# Editing a minibinder against a HIRAN domain protein

The target is a HIRAN domain-containing protein from Micrococcaceae.

Target sequence: MRNYEAEKARATAAGQSVKSYRAGYLPPEAAKGQLVAGSDGMPPLRLVASNNGLDLALPDGELVDYKILALRHFKIFAFRLVGLGFYQDPDKPFRFRNGQRIQAVREPDNEHDANAVAIYIGRPAKKIGYVNKQRAAWVAKLLDSGQKLDGIIIQSKSASPRVLLTTPEMLAYLQRG

Starting binder: DLEEEENEFFKLLDAYAESDDPEKREELMQQMIKILRKQKFYSGLSEERLREIVEDFYKMLMQ

In silico complex, binder last:
Amino acid sequence: MRNYEAEKARATAAGQSVKSYRAGYLPPEAAKGQLVAGSDGMPPLRLVASNNGLDLALPDGELVDYKILALRHFKIFAFRLVGLGFYQDPDKPFRFRNGQRIQAVREPDNEHDANAVAIYIGRPAKKIGYVNKQRAAWVAKLLDSGQKLDGIIIQSKSASPRVLLTTPEMLAYLQRG
Amino acid sequence: DLEEEENEFFKLLDAYAESDDPEKREELMQQMIKILRKQKFYSGLSEERLREIVEDFYKMLMQ
Repeated sequence: MRNYEAEKARATAAGQSVKSYRAGYLPPEAAKGQLVAGSDGMPPLRLVASNNGLDLALPDGELVDYKILALRHFKIFAFRLVGLGFYQDPDKPFRFRNGQRIQAVREPDNEHDANAVAIYIGRPAKKIGYVNKQRAAWVAKLLDSGQKLDGIIIQSKSASPRVLLTTPEMLAYLQRG
Repeated sequence: DLEEEENEFFKLLDAYAESDDPEKREELMQQMIKILRKQKFYSGLSEERLREIVEDFYKMLMQ
């Protein structure tokens, strides 16, 4: 991804149309609030502590809704865990913490959903549920193509915790702050 | 509604991937672009850039 400021300066100096830049350059007034990858190929996002646990934030602190399509372009999936009640012992409920690592495991032979992706925690690994339906097909396709995905709990206090699942490189990047 | 937009976008993308008809593919492309224009991070982009974004999603689907 080309440097946004350098692209903007060159376009202004040359008087050229913005459509000539493949790096997502926009006129200044159109660039406000855009989620554009920097020169390192990474979006301007980081994980921050919030009232709900960990949320995604822009550099100015604005929180980003996990349901926007732009996040999928960066292979960032945030979803409420499905099926926790089936896997949890009511006498010994799971105690989740924000930042706790999870593992995503493909279940291509799942009789209820060929796109099933199970979520595990701990050592020994214990199944806690599944990726939700809206994301399962996409996540399954990425895993089946050989893309490694890593994840963490980001909202541990809700009745159904929220998981963030992404590439190892993106996870390390988002946690840098 | 972001959830409805997400669901519709991926329905259209699946249909786009399955169609061989150039006219139908263009119709589907325009519908997907319309959805992207509703979203904060895409709304200011040119049609040319929005087409590139849809094609990136398509490439990810066709891996």

Every structure and outcome here is computed rather than measured.

## Leucine 13 to tyrosine, phenylalanine 41 to tryptophan

Would you order a binder with these edits? Predicted binding drops, so the starting design stays.

Binder Leu13, in the first helix, rests on target Trp138, while loop residue Phe41 nestles among target Leu35, Ile68 and Ala70. The variant cannot be placed reliably. Either larger ring might crowd its site.

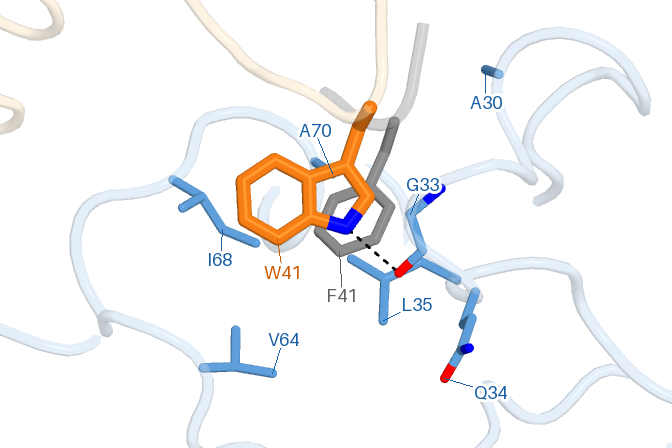
Phenylalanine 41 to tryptophan near target Leu35, Ile68 and Ala70, with the old side chain gray, the new one orange and target residues blue. Dashes in these pictures mark polar contacts in a single prediction; only those that persist from model to model count as bonds in the text.

## Leucine 61 to tyrosine

Stronger binder, weaker binder or no change? Much stronger, by prediction, and this becomes the best design so far.

In the binder's third helix, Leu61 offers only a backbone hydrogen bond to target Lys141. Tyrosine instead lies against target Phe77, Trp138 and Leu142 and hydrogen bonds to the backbone of Arg72. A ring with a polar tip seems well suited to this hydrophobic patch. Binder Asp14 also gains a salt bridge with target Lys141.

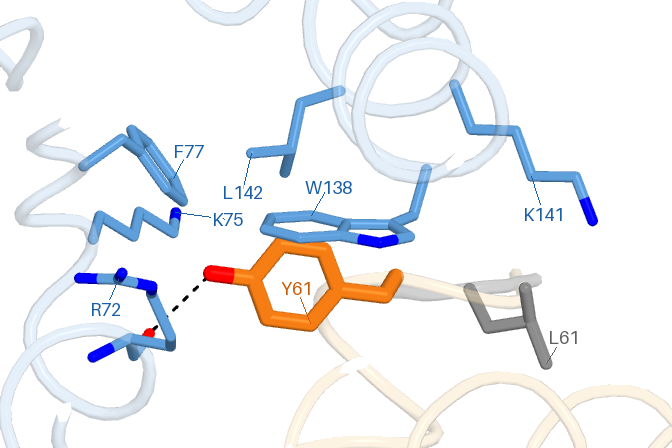
Leucine 61 to tyrosine among target Arg72, Phe77, Trp138 and Leu142.

## Lysine 11 to proline

Does this edit improve or worsen binding? It worsens the prediction sharply.

Binder Lys11 has no lasting contact with the target, yet the variant finds no dependable binding position. Proline lacks the backbone hydrogen a helix needs, so it probably distorts the first helix.

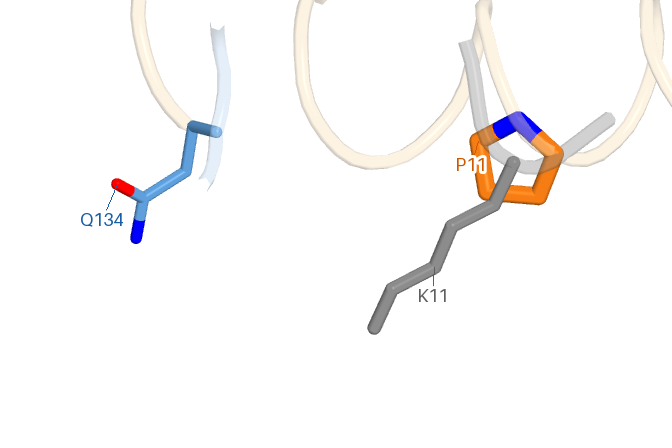
Lysine 11 to proline, with target Gln134.

## Tyrosine 42 to glutamate, isoleucine 53 to lysine

Would this pair bind better than the best design so far? No, predicted binding falls steeply.

Binder Tyr42, in the loop, covers target Leu69 and Ala70, and Ile53, in the third helix, meets target His73. No trustworthy complex emerges. Burying either new charge could be costly.

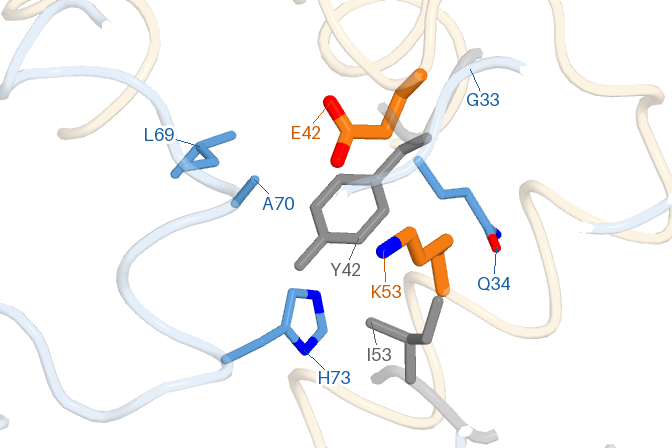
Tyrosine 42 to glutamate and isoleucine 53 to lysine, near target Leu69, Ala70 and His73.

## Phenylalanine 41 to methionine, tyrosine 61 to methionine

Where does this pair belong: stronger, weaker or unchanged? Much weaker, in the model.

The binder loses the rings that meet target Leu35 and Phe77, along with the tyrosine hydroxyl, and its placement becomes uncertain. Flexible methionines may fit these sites poorly, though neither edit can be blamed alone.

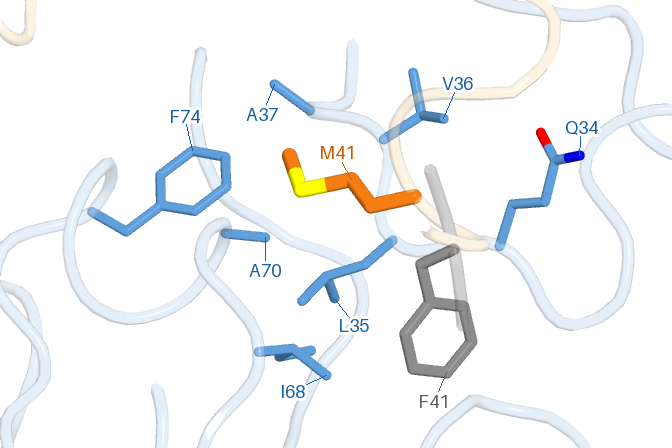
Phenylalanine 41 to methionine near target Leu35, Ile68 and Ala70.

## Asparagine 7 to glutamate

Does this edit help or hurt? It hurts predicted binding.

From the first helix, binder Asn7 hydrogen bonds to target Gln134. Glutamate still touches that residue but loses the bond, perhaps because it is longer and cannot donate a hydrogen.

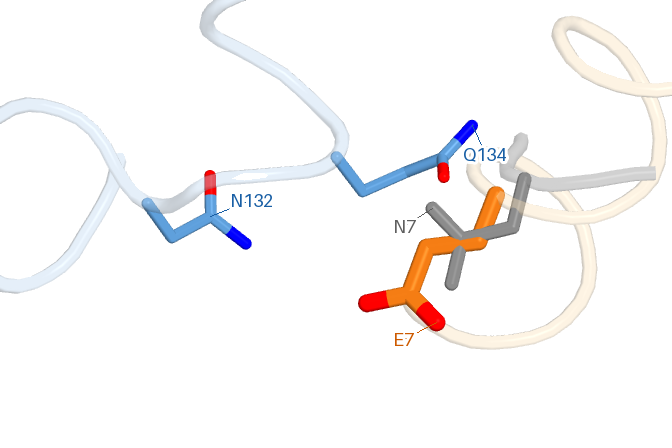
Asparagine 7 to glutamate beside target Asn132 and Gln134.

## Leucine 2 to alanine, glycine 44 to glutamate

Is this variant worth ordering? No, it is expected to bind far worse.

At the start of the binder's first helix, alanine touches target Lys67 as leucine does. Glu44 grazes target Glu29 and Ala30, where glycine makes no regular contact. A smaller packing surface, charge repulsion or a less flexible loop could each contribute.

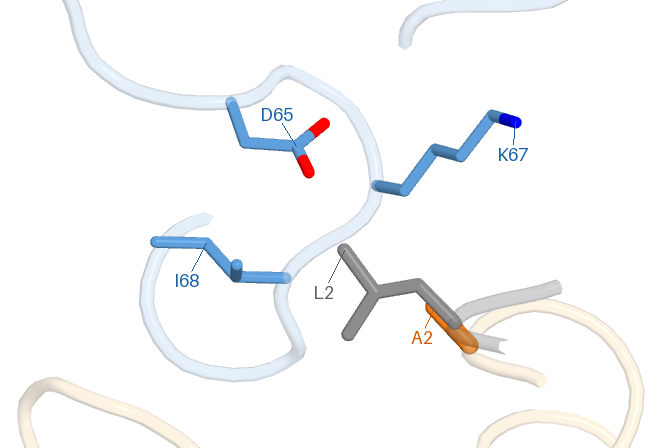
Leucine 2 to alanine near target Asp65, Lys67 and Ile68.

## Tyrosine 42 to phenylalanine, glutamate 52 to glutamine

Stronger, weaker or the same? A stronger binder is predicted, and both edits join the best design so far.

Binder Phe42 keeps the contacts with target Leu69 and Ala70, suggesting the hydroxyl is dispensable. Position 52, in the third helix, stays off the interface. Elsewhere, binder Phe9 reaches target Trp138, and Phe10 trades target Arg72 for Ala137 and Lys141. Which edit drives the gain is unclear.

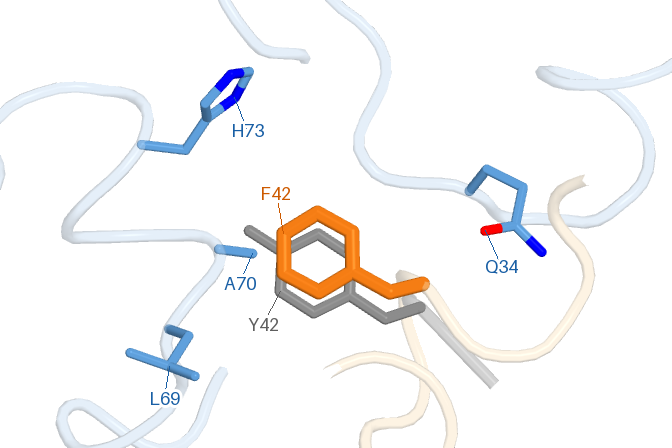
Tyrosine 42 to phenylalanine beside target Leu69 and Ala70.

## Leucine 2 to tyrosine

Does tyrosine improve or worsen binding here? It greatly worsens modelled binding.

Binder Leu2 lies against target Asp65 and Lys67, whereas tyrosine meets Lys67 and Ile68. This small shift does not explain so large a drop.

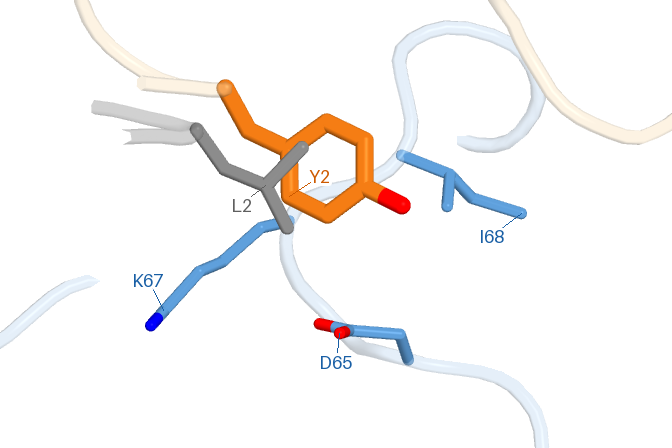
Leucine 2 to tyrosine near target Asp65, Lys67 and Ile68.

## Phenylalanine 10 to isoleucine

Would you expect better or worse binding? Neither; the prediction is about the same, and Phe10 stays.

Both side chains reach from the binder's first helix to target Ala137, Trp138 and Lys141. Hydrophobic bulk appears sufficient here, even without a ring.

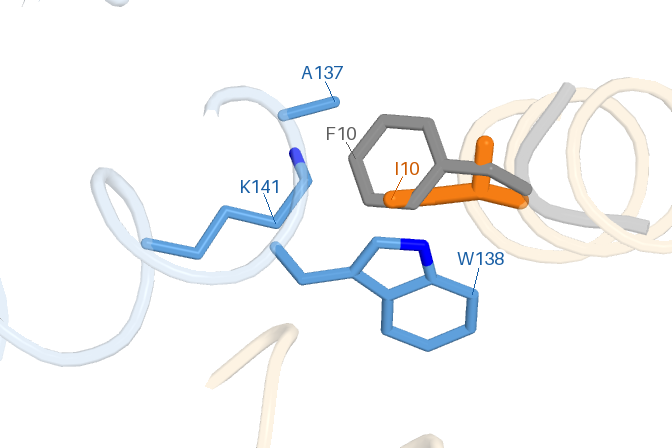
Phenylalanine 10 to isoleucine against target Ala137, Trp138 and Lys141.

## Leucine 2 to asparagine, aspartate 56 to serine

Is this a stronger binder, a weaker one or neither? A far weaker one, as computed.

Binder Leu2 leans on target Asp65 and Lys67, and Asp56, in the third helix, hydrogen bonds to target His73. The variant has no convincing placement. Asparagine offers less nonpolar surface, and serine may be too short for the bond.

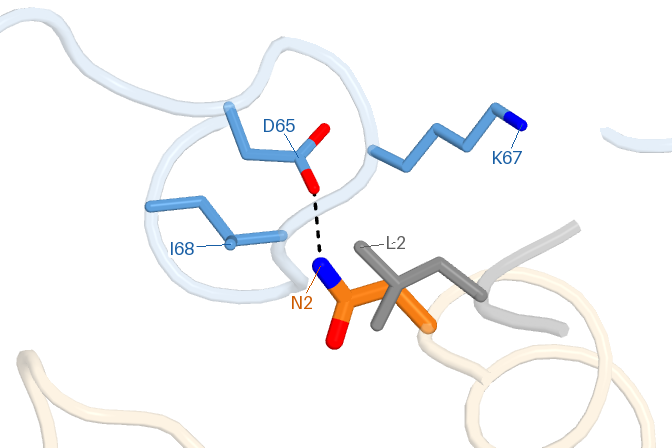
Leucine 2 to asparagine near target Asp65, Lys67 and Ile68.

## Isoleucine 35 to proline

Does this edit raise or lower affinity? It lowers predicted affinity considerably.

Binder Ile35, in the second helix, only brushes target Leu69, and proline loses that touch. The likelier cost is to the binder's fold, which loses a hydrophobic side chain and gains a helix breaker.

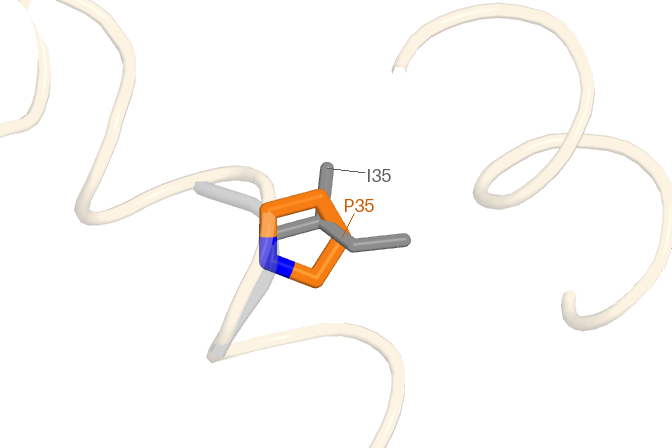
Isoleucine 35 to proline, with the old binder laid onto the new pose and no target residue close enough to draw.

## Lysine 40 to glutamine, phenylalanine 57 to tryptophan

Would you choose this variant over the best design so far? No, computed binding drops heavily.

Binder Lys40, in the loop, forms a salt bridge with target Glu62. Phe57, in the third helix, sits among target Leu69, Arg72, His73 and Trp138. Glutamine cannot form that bridge and tryptophan may fit awkwardly; the resulting complex is too uncertain to interpret.

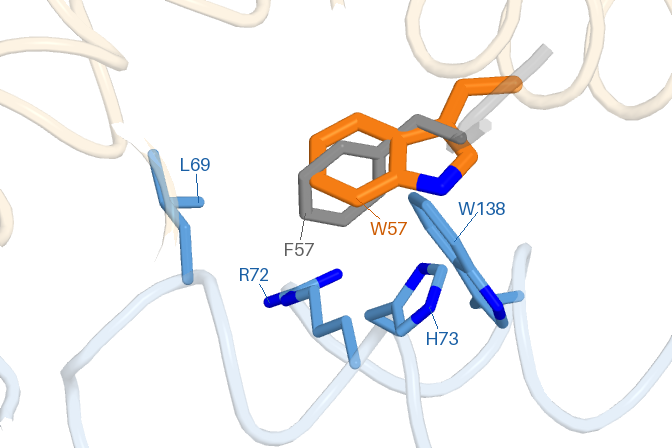
Phenylalanine 57 to tryptophan among target Leu69, Arg72, His73 and Trp138.

## Phenylalanine 41 to methionine, aspartate 56 to glycine

Does this round give a stronger, weaker or unchanged binder? A much weaker one is predicted.

The binder gives up the ring beside target Leu35 and Ile68 and the carboxylate that bonds to target His73, and no longer docks reliably. Glycine may also loosen the third helix.

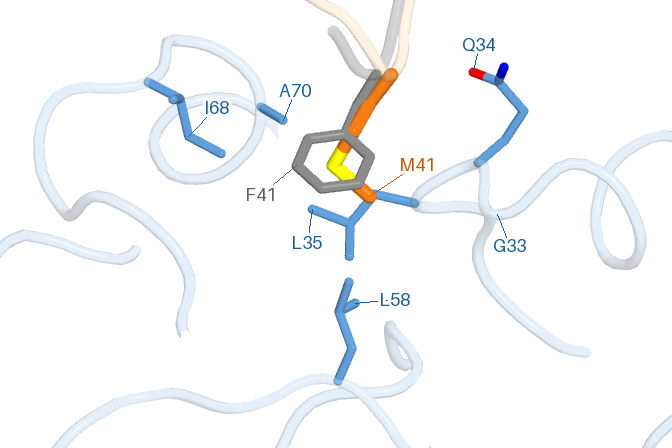
Phenylalanine 41 to methionine near target Leu35, Ile68 and Ala70, with the variant laid onto the earlier design's pose.

## Aspartate 14 to histidine, phenylalanine 57 to tryptophan

Do these edits improve or worsen binding? They worsen it markedly in the model.

Binder Asp14, in the first helix, now only skims target Lys141, and histidine loses that contact. Trp57 keeps target Leu69, His73 and Trp138 but loses Arg72, while binder Asp56 loses its bond to His73. Both Trp57 variants fare badly, suggesting the ring is too large, although it is never tested alone.

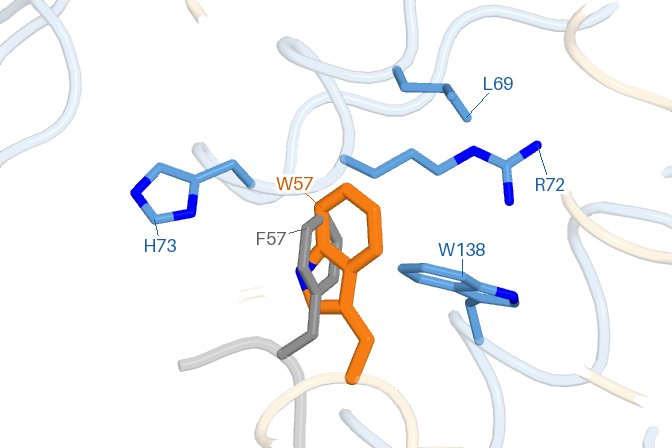
Phenylalanine 57 to tryptophan, with target Leu69, Arg72, His73 and Trp138.

## Leucine 45 to serine, tyrosine 61 to alanine

Would you put this variant on order? No, predicted binding is far worse.

Binder Leu45, in the loop, has slight contact with target Gln34, while Tyr61 fills the patch around target Phe77 and Trp138. The variant has no credible placement. Given tyrosine's earlier gain, its removal is the likelier cause, though serine may contribute.

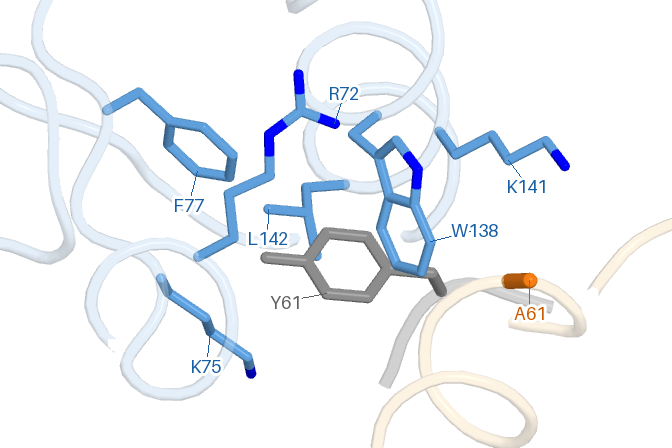
Tyrosine 61 to alanine among target Arg72, Phe77, Trp138 and Leu142.

## Phenylalanine 41 to histidine, aspartate 56 to glutamate

Stronger, weaker or no change? Stronger, by prediction, and both edits enter the best design so far.

Binder His41 keeps target Leu35 and Ile68 but loses phenylalanine's other contacts, including Gly33 and Ala70. Glu56 retains the hydrogen bond to target His73 and now packs against it too, while binder Leu36 reaches target Leu69. Glutamate's extra length may help, but the pair shares the credit.

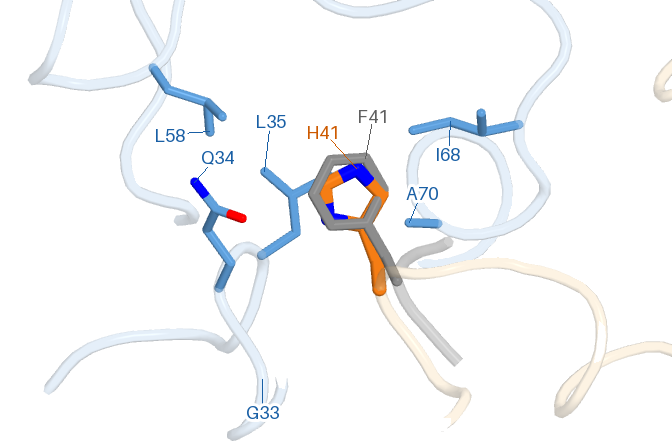
Phenylalanine 41 to histidine beside target Leu35 and Ile68.

## Isoleucine 35 to aspartate

Does this edit help or harm binding? It harms predicted binding badly.

Aspartate loses isoleucine's faint contact with target Leu69. The binder shifts, pulling its Leu2 off target Asp65 and Lys67 and its Glu6 off Leu69. As with proline, the result suggests Ile35 supports the fold.

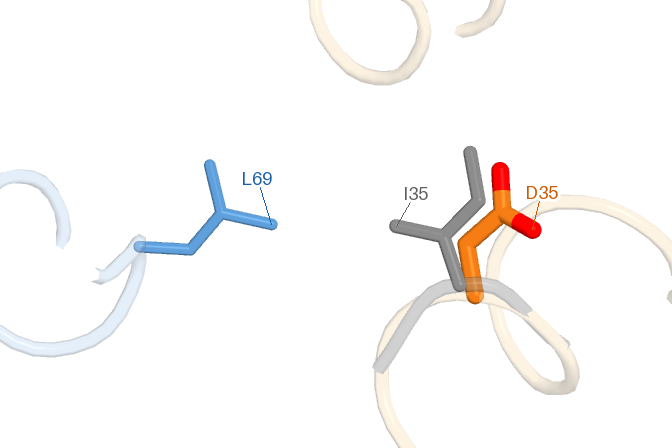
Isoleucine 35 to aspartate, with target Leu69.

## What this target wants

The overall best design carries Tyr61, Phe42, Gln52, His41 and Glu56. It is predicted to bind far better than the start, with a confidently modelled interface.

Final binder: DLEEEENEFFKLLDAYAESDDPEKREELMQQMIKILRKQKHFSGLSEERLRQIVEEFYKMYMQ

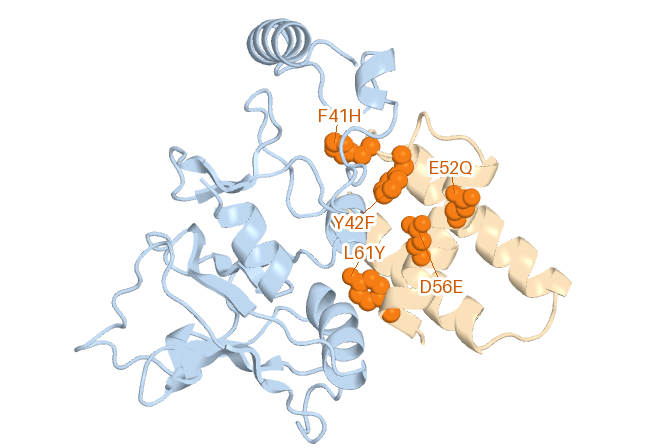
The final complex, with the target pale blue, the binder pale orange and side chains that differ from the start as orange spheres.

The predictions favor hydrophobic cover over target Leu69 and Trp138, supplied by binder Phe9, Phe42, Phe57 and either phenylalanine or isoleucine at 10. The clearest single gain is tyrosine at 61, which combines packing with a hydrogen bond to the backbone of target Arg72. Position 41 appears to suit a single ring, and position 2 fares best with leucine.

Around that core, the favored design pairs binder Glu6 with target Arg72 and Arg135, Asp14 with target Lys141, and Lys40 with target Glu62. It also keeps asparagine at 7 beside target Gln134 and a carboxylate at 56 for target His73.

The predictions argue against proline in the helices, glutamate at 7 and replacing Ile35. On evidence from paired edits only, they also discourage tryptophan at 41 or 57, methionine at 41 or 61, and charges at 42 or 53.